# Mutations at a Minibinder Interface with a VapC Family Toxin

The target is a type II toxin-antitoxin system VapC family toxin from *Synechococcus elongatus*.

Target sequence: MIQLLIDTHILVWYLQADHHLDAKTAELLEDTRYDLNVSIVSIWEMAIKSGLGKLSLTIEFKDLKDLLGRLSIAVLPVEFEDIHEYLNLPFFNDHRDPFDRMLIAQSMRRSLRIVSNDSSFDLYNVDRIWI

Starting minibinder: MPSYEEFVRWFKDIYEEKGGELSPEARELLKEVVEIGEKGKLTAENVEKYIKKFEKEHAKYNTWVLSQIIVLLRKLKRRLEQ

Structure prediction before any mutation:
Amino acid sequence: MIQLLIDTHILVWYLQADHHLDAKTAELLEDTRYDLNVSIVSIWEMAIKSGLGKLSLTIEFKDLKDLLGRLSIAVLPVEFEDIHEYLNLPFFNDHRDPFDRMLIAQSMRRSLRIVSNDSSFDLYNVDRIWI
Amino acid sequence: MPSYEEFVRWFKDIYEEKGGELSPEARELLKEVVEIGEKGKLTAENVEKYIKKFEKEHAKYNTWVLSQIIVLLRKLKRRLEQ
């Protein structure tokens, strides 16, 4: 089973049925050959950015855990080893977003393929999927 | 992968608990999905037709309830294709 880690913005687009999510990417996320994962850090990022008005969210957080379960999307905790990997990440240009850096760290430490349209992830030793 | 019956139960729960958050048109569409589902007659083909109809409603009324219906229908369609 190939393990995928879903980027925060891709997760938001998927859960909200947003037309910005390309149909081929939606099909990838619906393909039962993949195990889908999201980081608890992405859930935290959504809550923070929603409170600051930086993400356009219709999501009701009280329903989110149950919906993720129904969609077979596992929520990954932050482990001490993820934090250690995070601390060892190099800085490239001005890539400083702590949420993205934790996703990279978890992808590298846990050998996950990351689903993201952000090509800046390619600066790191991660396997990025974008169709 | 959830069972066919689990999906039908979830659509019924949404209809009963959150149907008031839907437009009359979307509420009727969801009622149809539940009725067809309880008869065991949902297929990949008719589910796809409902997805497109809900997508049109979603374009008018971008609500969380519609998003939940659409993503669950897409998952059910994948189950029915297997």
């Amino acid at each position: 089973m190939i393990q995928l880690l879903i980027d925060t913005h891709i997760l938001v687009w998927y859960l909200q049925a947003d037309h910005h999510l390309d149909a081929k990417t939606a099909e990838l996320l619906e393909d039962t050959r993949y195990d889908l994962n999201v980081s608890i850090v992405s859930i935290w990022e959504m809550a923070i950015k929603s409170g600051l008005g930086k993400l356009s969210l219709t999501i009701e957080f009280k329903d989110l855990k149950d919906l993720l379960g129904r969609l077979s999307i596992a929520v990954l905790p932050v482990e001490f080893e993820d934090i250690h990997e995070y601390l060892n990440l190099p800085f490239f240009n001005d890539h400083r977003d702590p949420f993205d850096r934790m996703l990279i760290a978890q992808s590298m430490r846990r050998s996950l393929r990351i689903v993201s349209n952000d090509s800046s992830f390619d600066l790191y030793n991660v396997d990025r999927i974008w169709i | 992968m959830p069972s066919y019956e689990e999906f039908v139960r979830w659509f019924k729960d949404i209809y009963e608990e959150k149907g008031g958050e839907l437009s009359p048109e979307a509420r009727e569409l969801l009622k149809e999905v539940v009725e067809i589902g309880e008869k065991g007659k949902l297929t990949a083909e008719n589910v796809e037709k409902y997805i497109k109809k809900f997508e049109k409603e979603h374009a008018k009324y971008n609500t969380w309830v519609l998003s939940q219906i659409i993503v669950l229908l897409r998952k059910l369609k994948r189950r029915l294709e297997q």

The structures and the binding outcomes below are all computed estimates, and only experiments could confirm them.

## I70K and R78Y

What happens when two residues of binder helix 4 change together, I70K and R78Y? The mutant ranks far worse, so the starting design remains the current lead. Ile70 packs on target Ala17, while Arg78 packs on target Glu30 and hydrogen-bonds to its backbone. The model cannot place either replacement reliably. One plausible reason is that lysine brings charge to a nonpolar contact while tyrosine removes charge beside an acidic residue. The pair cannot be separated.

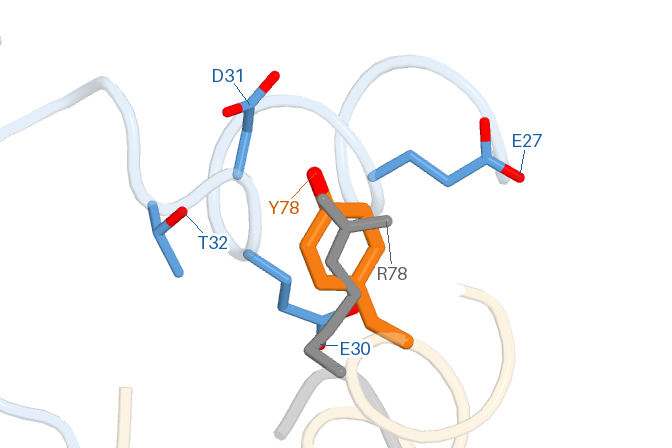
Close-up of R78Y near target Glu27, Glu30, Asp31 and Thr32, with the old side chain gray, the new one orange and the target's residues blue. Throughout, dashed lines are the polar contacts of just the one model drawn; the description keeps to bonds found in a majority of the models.

## W10L and H58R

Can helix 1 take W10L while helix 3 takes H58R? This mutant is expected to be a far weaker binder, and the current lead is unchanged. In the lead, Trp10 packs on target Arg70; His58 packs on target Ala17 and hydrogen-bonds to the backbone of target Gln16. No dependable placement emerges for Leu10 or Arg58. Leucine lacks tryptophan's broad aromatic surface, which may matter against Arg70, but the test does not show which mutation does the harm.

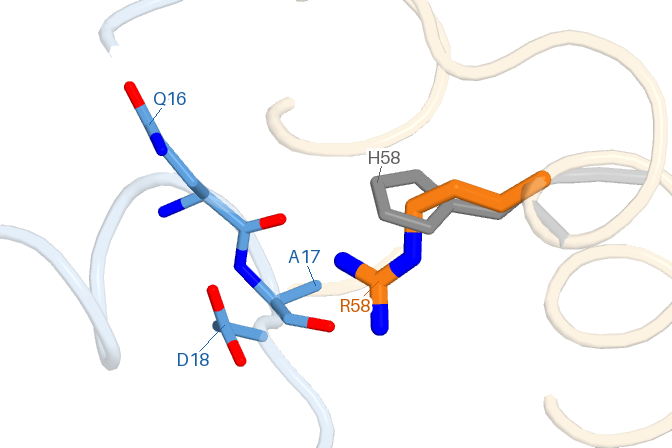
Close-up of H58R, laid onto the earlier design's pose, near target Gln16, Ala17 and Asp18.

## K18A, H58F, S67T and R78T

How does the lead respond to four mutations spread over three helices: K18A, H58F, S67T and R78T? It ranks far worse, and none is kept. Before the change, Lys18 forms a salt bridge with target Asp63, His58 and Ser67 hydrogen-bond to the backbone of target Gln16, and Arg78 does the same at target Glu30. The mutant's contacts are too uncertain to read. Losing two positive charges near acidic target residues is a likely contributor, though the blame cannot be divided.

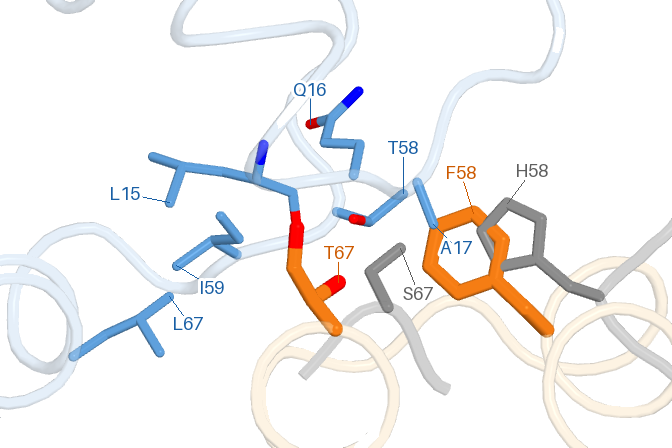
Close-up of S67T and H58F near target Leu15, Gln16, Ala17, Thr58, Ile59 and Leu67.

## T63H

What does T63H do in the loop just before helix 4? It ranks worse, so Thr63 stays. Thr63 makes only a loose approach to target Thr58, and His63 makes no lasting contact at all. The differences appear elsewhere: His58 loses its packing on target Ala17 and Trp64 loses target Leu15, while Arg78 gains salt bridges with target Glu27 and Glu30. The new charge pairs perhaps do not repay the lost packing.

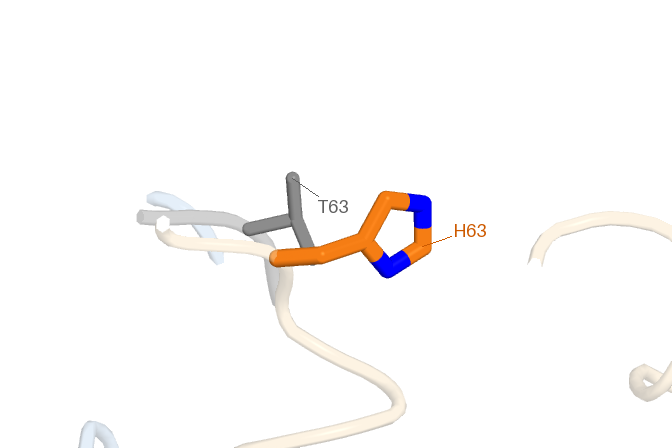
Close-up of T63H, where no target residue is close enough to be drawn.

## K75Q

Is glutamine a fair substitute for lysine in K75Q, on helix 4? The mutant is expected to be a weaker binder, and Lys75 is retained. Lys75 packs on target Leu71 and hydrogen-bonds to its backbone. Gln75 keeps the packing but not the hydrogen bond. Nearby, binder Val71 gives up target Leu67 and meets target Tyr14 instead. Because this mutation stands alone, the drop belongs to it; the missing hydrogen bond is a reasonable explanation.

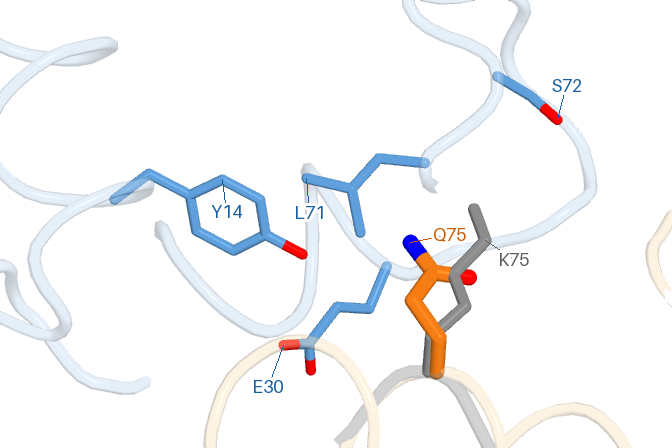
Close-up of K75Q near target Tyr14, Glu30, Leu71 and Ser72.

## T63D, S67E, L72N and R78K

What if the loop takes T63D while helix 4 takes S67E, L72N and R78K? The result ranks far worse, leaving the lead as it was. Ser67 packs on target Gln16 and bonds to its backbone, Leu72 packs on target Leu67 and Arg70, and Arg78 serves target Glu30. None of the replacements settles into a credible position. Asn72 is more polar than the leucine it replaces, a probable drawback beside Leu67. R78K preserves the positive charge, so charge loss at that position cannot explain this result.

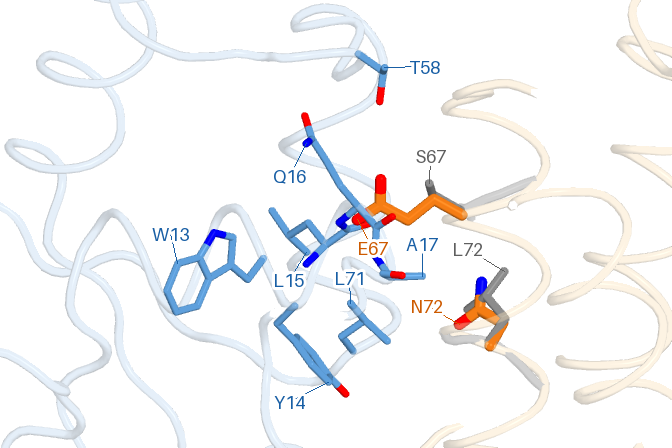
Close-up of S67E and L72N, laid onto the earlier design's pose, near target Trp13, Tyr14, Leu15, Gln16, Ala17, Thr58 and Leu71.

## E21A, W64Y, K75E and Q82P

Can the lead absorb E21A on helix 1, W64Y and K75E on helix 4, and Q82P at the C-terminal end? It is predicted to bind far more weakly with them, so all four are dropped. Trp64 packs across target Leu15, Thr58, Ile59, Glu60, Asp63 and Leu67, and hydrogen-bonds to Asp63. Lys75 holds target Leu71, Gln82 bonds to target Thr32, and Glu21 sits near the like-charged target Glu60. The mutant's interface cannot be trusted in detail. Tyrosine is aromatic but smaller than tryptophan, which may leave part of this broad contact unfilled.

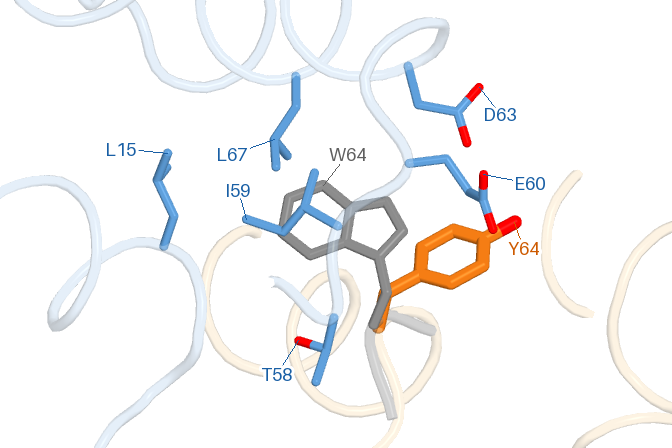
Close-up of W64Y near target Leu15, Thr58, Ile59, Glu60, Asp63 and Leu67.

## W10F, Q68F, I70T and R74K

Do W10F on helix 1 and Q68F, I70T and R74K on helix 4 work as a set? The set ranks far worse, and the lead does not change. Trp10 packs on target Arg70, Ile70 on target Ala17 and Arg74 on target Glu30, while Gln68 only grazes target Asp63 and Leu67. The new side chains have no reliable modelled positions. Threonine is more polar than isoleucine, possibly a poorer match for Ala17, but four simultaneous mutations hide the main cause.

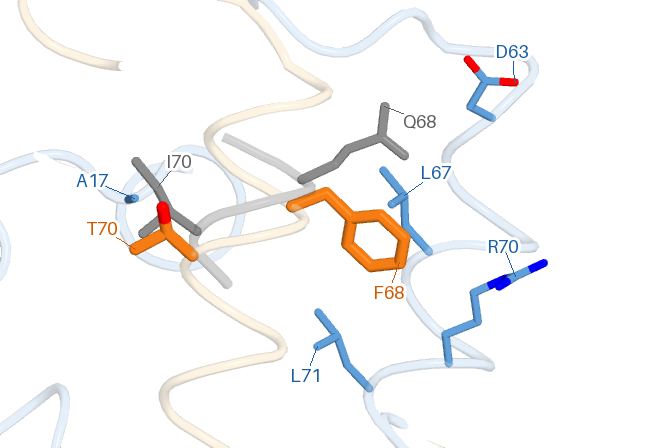
Close-up of Q68F and I70T near target Ala17, Asp63, Leu67, Arg70 and Leu71.

## M1F, N62F, S67A and L72V

How do M1F and N62F, in loops, combine with S67A and L72V on helix 4? The combination is expected to be a far weaker binder, and it is set aside. Some contacts grow: Phe1 packs on target Arg70 and Phe62 on target Gln16. Others shrink: Ala67 loses the hydrogen bond to the Gln16 backbone, Val72 only skims target Leu67, and Trp64 loses its hydrogen bond to target Asp63. The added aromatic surface may not compensate for these losses.

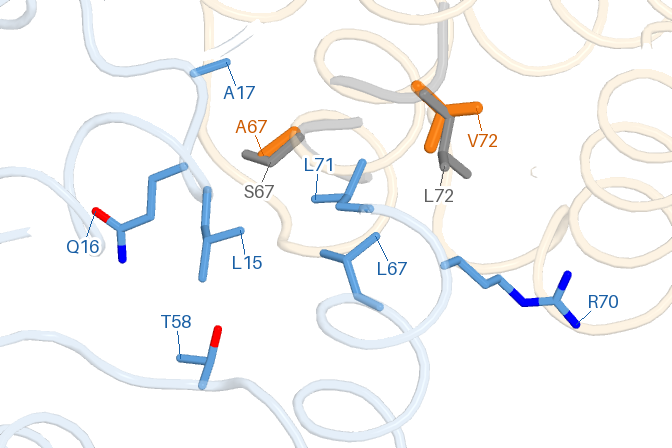
Close-up of S67A and L72V near target Leu15, Gln16, Ala17, Thr58, Leu67, Arg70 and Leu71.

## H58L and Q68M

What follows from H58L on helix 3 with Q68M on helix 4? This mutant ranks better and becomes the current lead, carrying both mutations forward. His58 had packed on target Ala17 and bonded to the backbone of target Gln16; Leu58 keeps only the packing. Met68 now packs on target Asp63, where Gln68 had little contact. Leucine's nonpolar side chain plausibly suits Ala17 well enough to offset the lost hydrogen bond, although the two mutations share the credit.

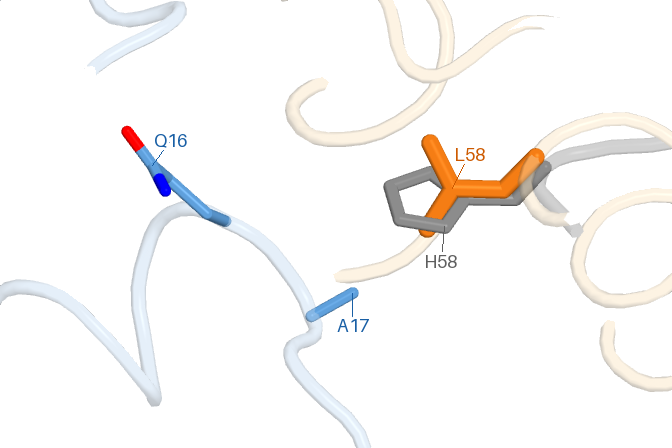
Close-up of H58L near target Gln16 and Ala17.

## M1K and R78W

Does the lead gain or lose from M1K at the N-terminus and R78W on helix 4? It ranks worse, so Met1 and Arg78 remain. Lys1 gains a salt bridge with target Asp35 and packs on target Thr32. Trp78 packs on target Glu30 and Asp31, but Arg78's salt bridge with Glu30 is gone, as is Trp64's hydrogen bond to target Asp63. Uncharged tryptophan cannot replace arginine's charge pairing, which may outweigh the gain at residue 1.

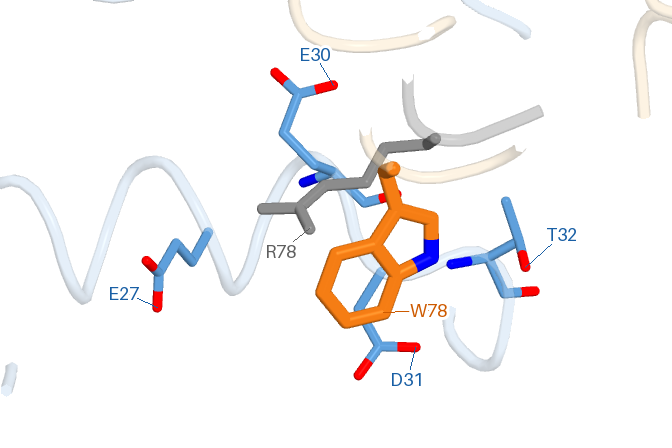
Close-up of R78W near target Glu27, Glu30, Asp31 and Thr32.

## W64N and Q82D

What if helix 4 carries W64N and the C-terminal end carries Q82D? The mutant is expected to be a far weaker binder, and the lead stands. Asn64 still packs on target Thr58 and Ile59, but loses target Leu15, Glu60, Asp63 and Leu67. Asp82 does gain packing and a hydrogen bond at target Thr32. The small, polar asparagine probably cannot fill the space of tryptophan, a loss that the gain at Thr32 does not appear to cover.

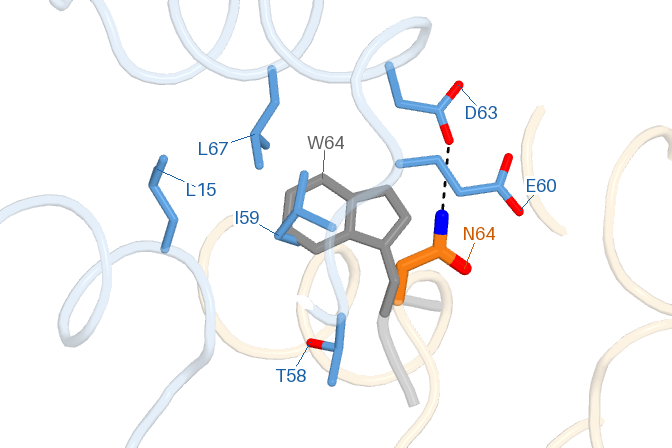
Close-up of W64N near target Leu15, Thr58, Ile59, Glu60, Asp63 and Leu67.

## M1F, K18L, L58R and I70R

Can M1F, K18L, L58R and I70R be accommodated across the N-terminus and helices 1, 3 and 4? The mutant ranks far worse, and the lead keeps its own residues. Leu58 and Ile70 both pack on target Ala17, and Lys18 pairs with target Asp63 despite the like charge of nearby target Lys62. The model offers no firm contacts for the replacements. Putting two charged arginines where nonpolar side chains met Ala17 is a likely problem, but not one isolated here.

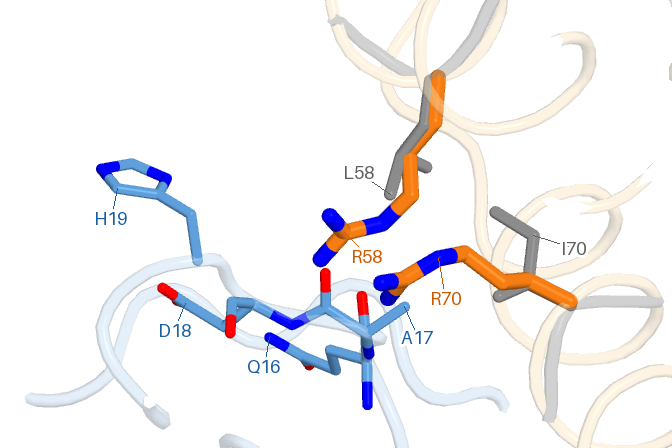
Close-up of L58R and I70R, laid onto the earlier design's pose, near target Gln16, Ala17, Asp18 and His19.

## P2V, L58F, N62K and L72V

How does the lead fare with P2V, L58F, N62K and L72V? It ranks far worse, so none is adopted. Val2 gains packing on target Arg70, yet Phe58 merely brushes target Gln16 and Ala17, and Val72 loses the firm packing that Leu72 had on target Leu67 and Arg70. Lys62 finds no stable partner. Trp64 also loses its contacts with target Glu60 and Asp63. Valine's smaller side chain may explain the weaker contact at position 72, but not necessarily the whole decline.

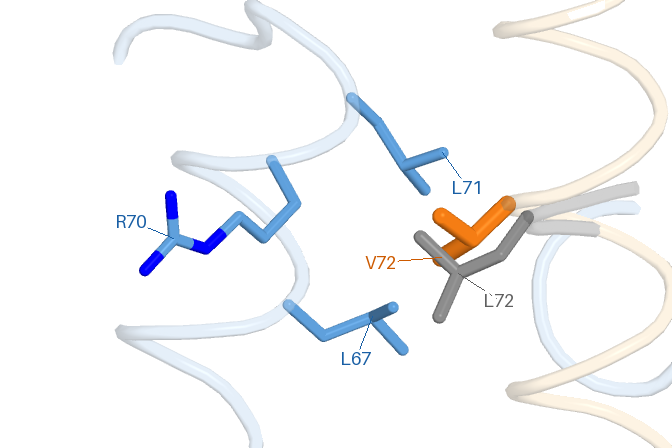
Close-up of L72V near target Leu67, Arg70 and Leu71.

## M1G

What does M1G, alone at the N-terminus, do to the lead? It ranks worse, and Met1 stays. Met1 has only a marginal contact with target Thr32, which Gly1 lacks. Trp64, far along the chain, also loses its hydrogen bond to target Asp63. Glycine has no side chain to offer Thr32, but such a slight contact leaves much of the result unexplained.

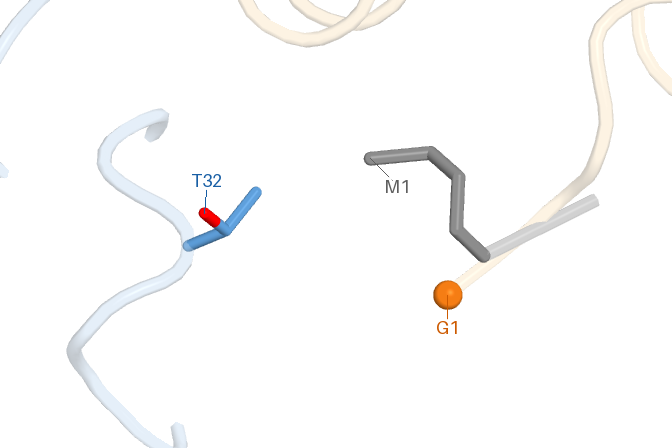
Close-up of M1G near target Thr32.

## D13E

Does D13E, which keeps the negative charge on helix 1, make a difference? Yes: the mutant is expected to be a stronger binder, and Glu13 joins the current lead. Asp13 has no steady target contact, whereas Glu13 forms a salt bridge with target Arg70. Glutamate is longer than aspartate, so extra reach toward the positive arginine is a sensible explanation. No other mutation shares the credit.

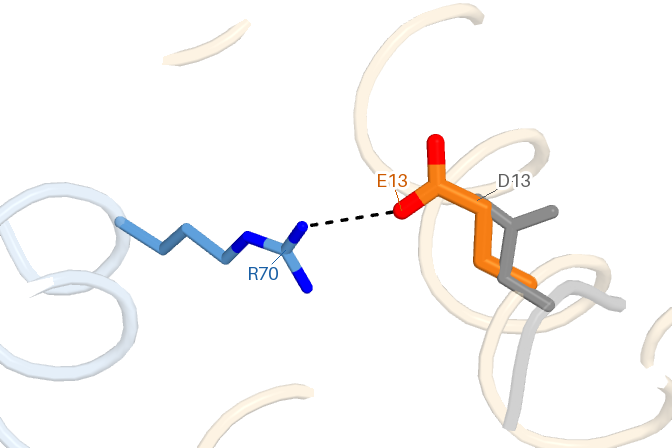
Close-up of D13E near target Arg70.

## M1G, E17K, K41E and L76F

What if M1G is tried on this lead together with E17K, K41E and L76F? The mutant ranks better, and all four mutations carry forward. Met1 had only brushed target Thr32, and Gly1 touches nothing steadily. Residues 17, 41 and 76 have no steady target contact before or after. The contacts therefore do not explain the gain, and nothing here shows which mutation matters. M1G alone ranked worse on an earlier lead, so its effect may depend on its companions.

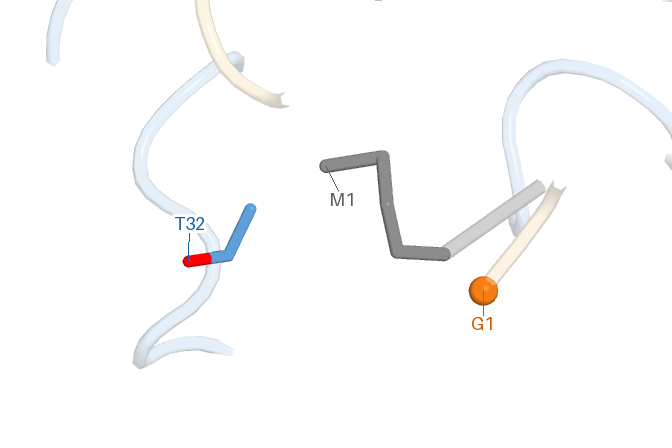
Close-up of M1G near target Thr32, in the mutant that also carries E17K, K41E and L76F.

## N46S and R79F

Do N46S on helix 3 and R79F on helix 4 shift the balance? The mutant ranks about the same, so the lead is kept without them. Neither position touches the target before or after. Lys75 does exchange its hydrogen bond to the backbone of target Leu71 for one to target Ser72, and both Lys75 and Leu72 pack on target Arg70. These exchanges may roughly cancel.

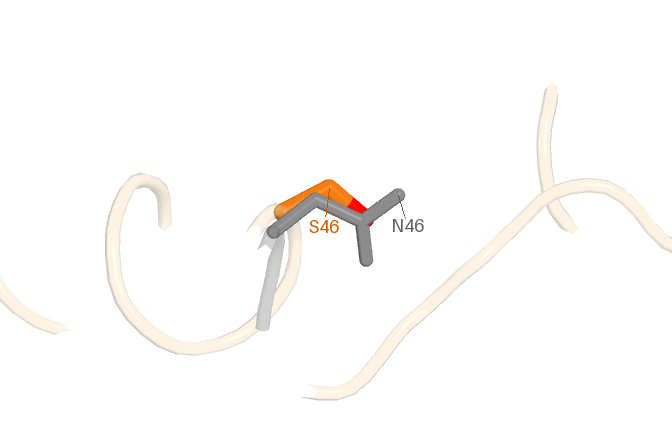
Close-up of N46S, where no target residue is close enough to be drawn.

## R74Y

Can tyrosine stand in for arginine in R74Y, on helix 4? It is predicted to bind far more weakly, and Arg74 remains. Arg74 lies loosely against target Ala17 and Glu30, while Tyr74 has no position the model supports with confidence. Losing a positive charge near acidic Glu30 may contribute, but so light a contact does not readily account for so large a fall.

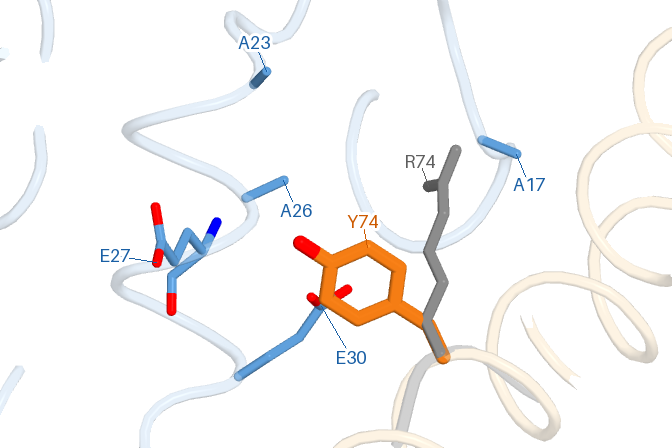
Close-up of R74Y, laid onto the earlier design's pose, near target Ala17, Ala23, Ala26, Glu27 and Glu30.

## The final design

The overall best is the lead carrying H58L, Q68M, D13E, M1G, E17K, K41E and L76F. It ranks far better than the starting design.

Final sequence: GPSYEEFVRWFKEIYEKKGGELSPEARELLKEVVEIGEKGELTAENVEKYIKKFEKELAKYNTWVLSMIIVLLRKFKRRLEQ

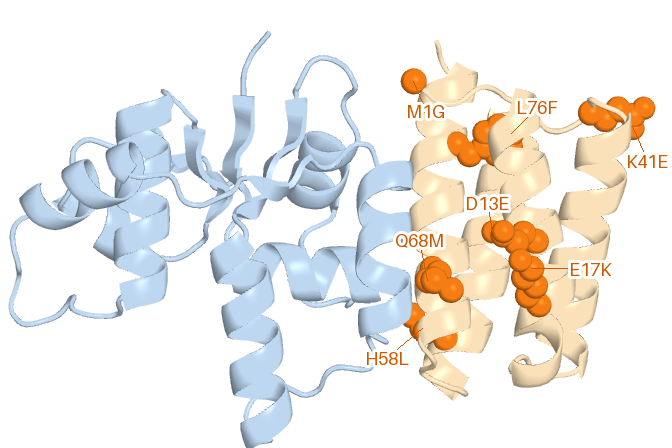
The whole final complex, with the target pale blue, the binder pale orange and the side chains that differ from the start shown as orange spheres.

## What this target wants from a binder

The predictions favor a broad helix 4 contact centered on Trp64, which covers target Leu15, Thr58, Ile59, Glu60, Asp63 and Leu67. Keep a large aromatic there: tyrosine and asparagine both appear only in far worse mutants, though never alone.

Around target Ala17, favor nonpolar Leu58 and Ile70. Arginine at either position, and lysine or threonine at 70, appear only in losing combinations. Nonpolar character is not sufficient, since both combinations with Phe58 also fail. Leu72 is the safer choice beside target Leu67; valine there makes lighter contact, again among other mutations.

Match charge where the target offers it. Glu13 toward target Arg70 has the clearest support, because D13E is tested alone. Lys18 near target Asp63 and Arg78 near target Glu30 fit the same pattern, but their replacements are tested only in groups. Keep Arg74 too: tyrosine alone is strongly disfavored, even though the contacts explain little.

Retain Lys75 for target Leu71, since glutamine alone ranks worse, and Ser67 for the backbone of target Gln16, with less certainty. Finally, treat positions away from the interface with care. The group M1G, E17K, K41E and L76F helps without a visible contact to explain it, so it supports no rule about any one of them.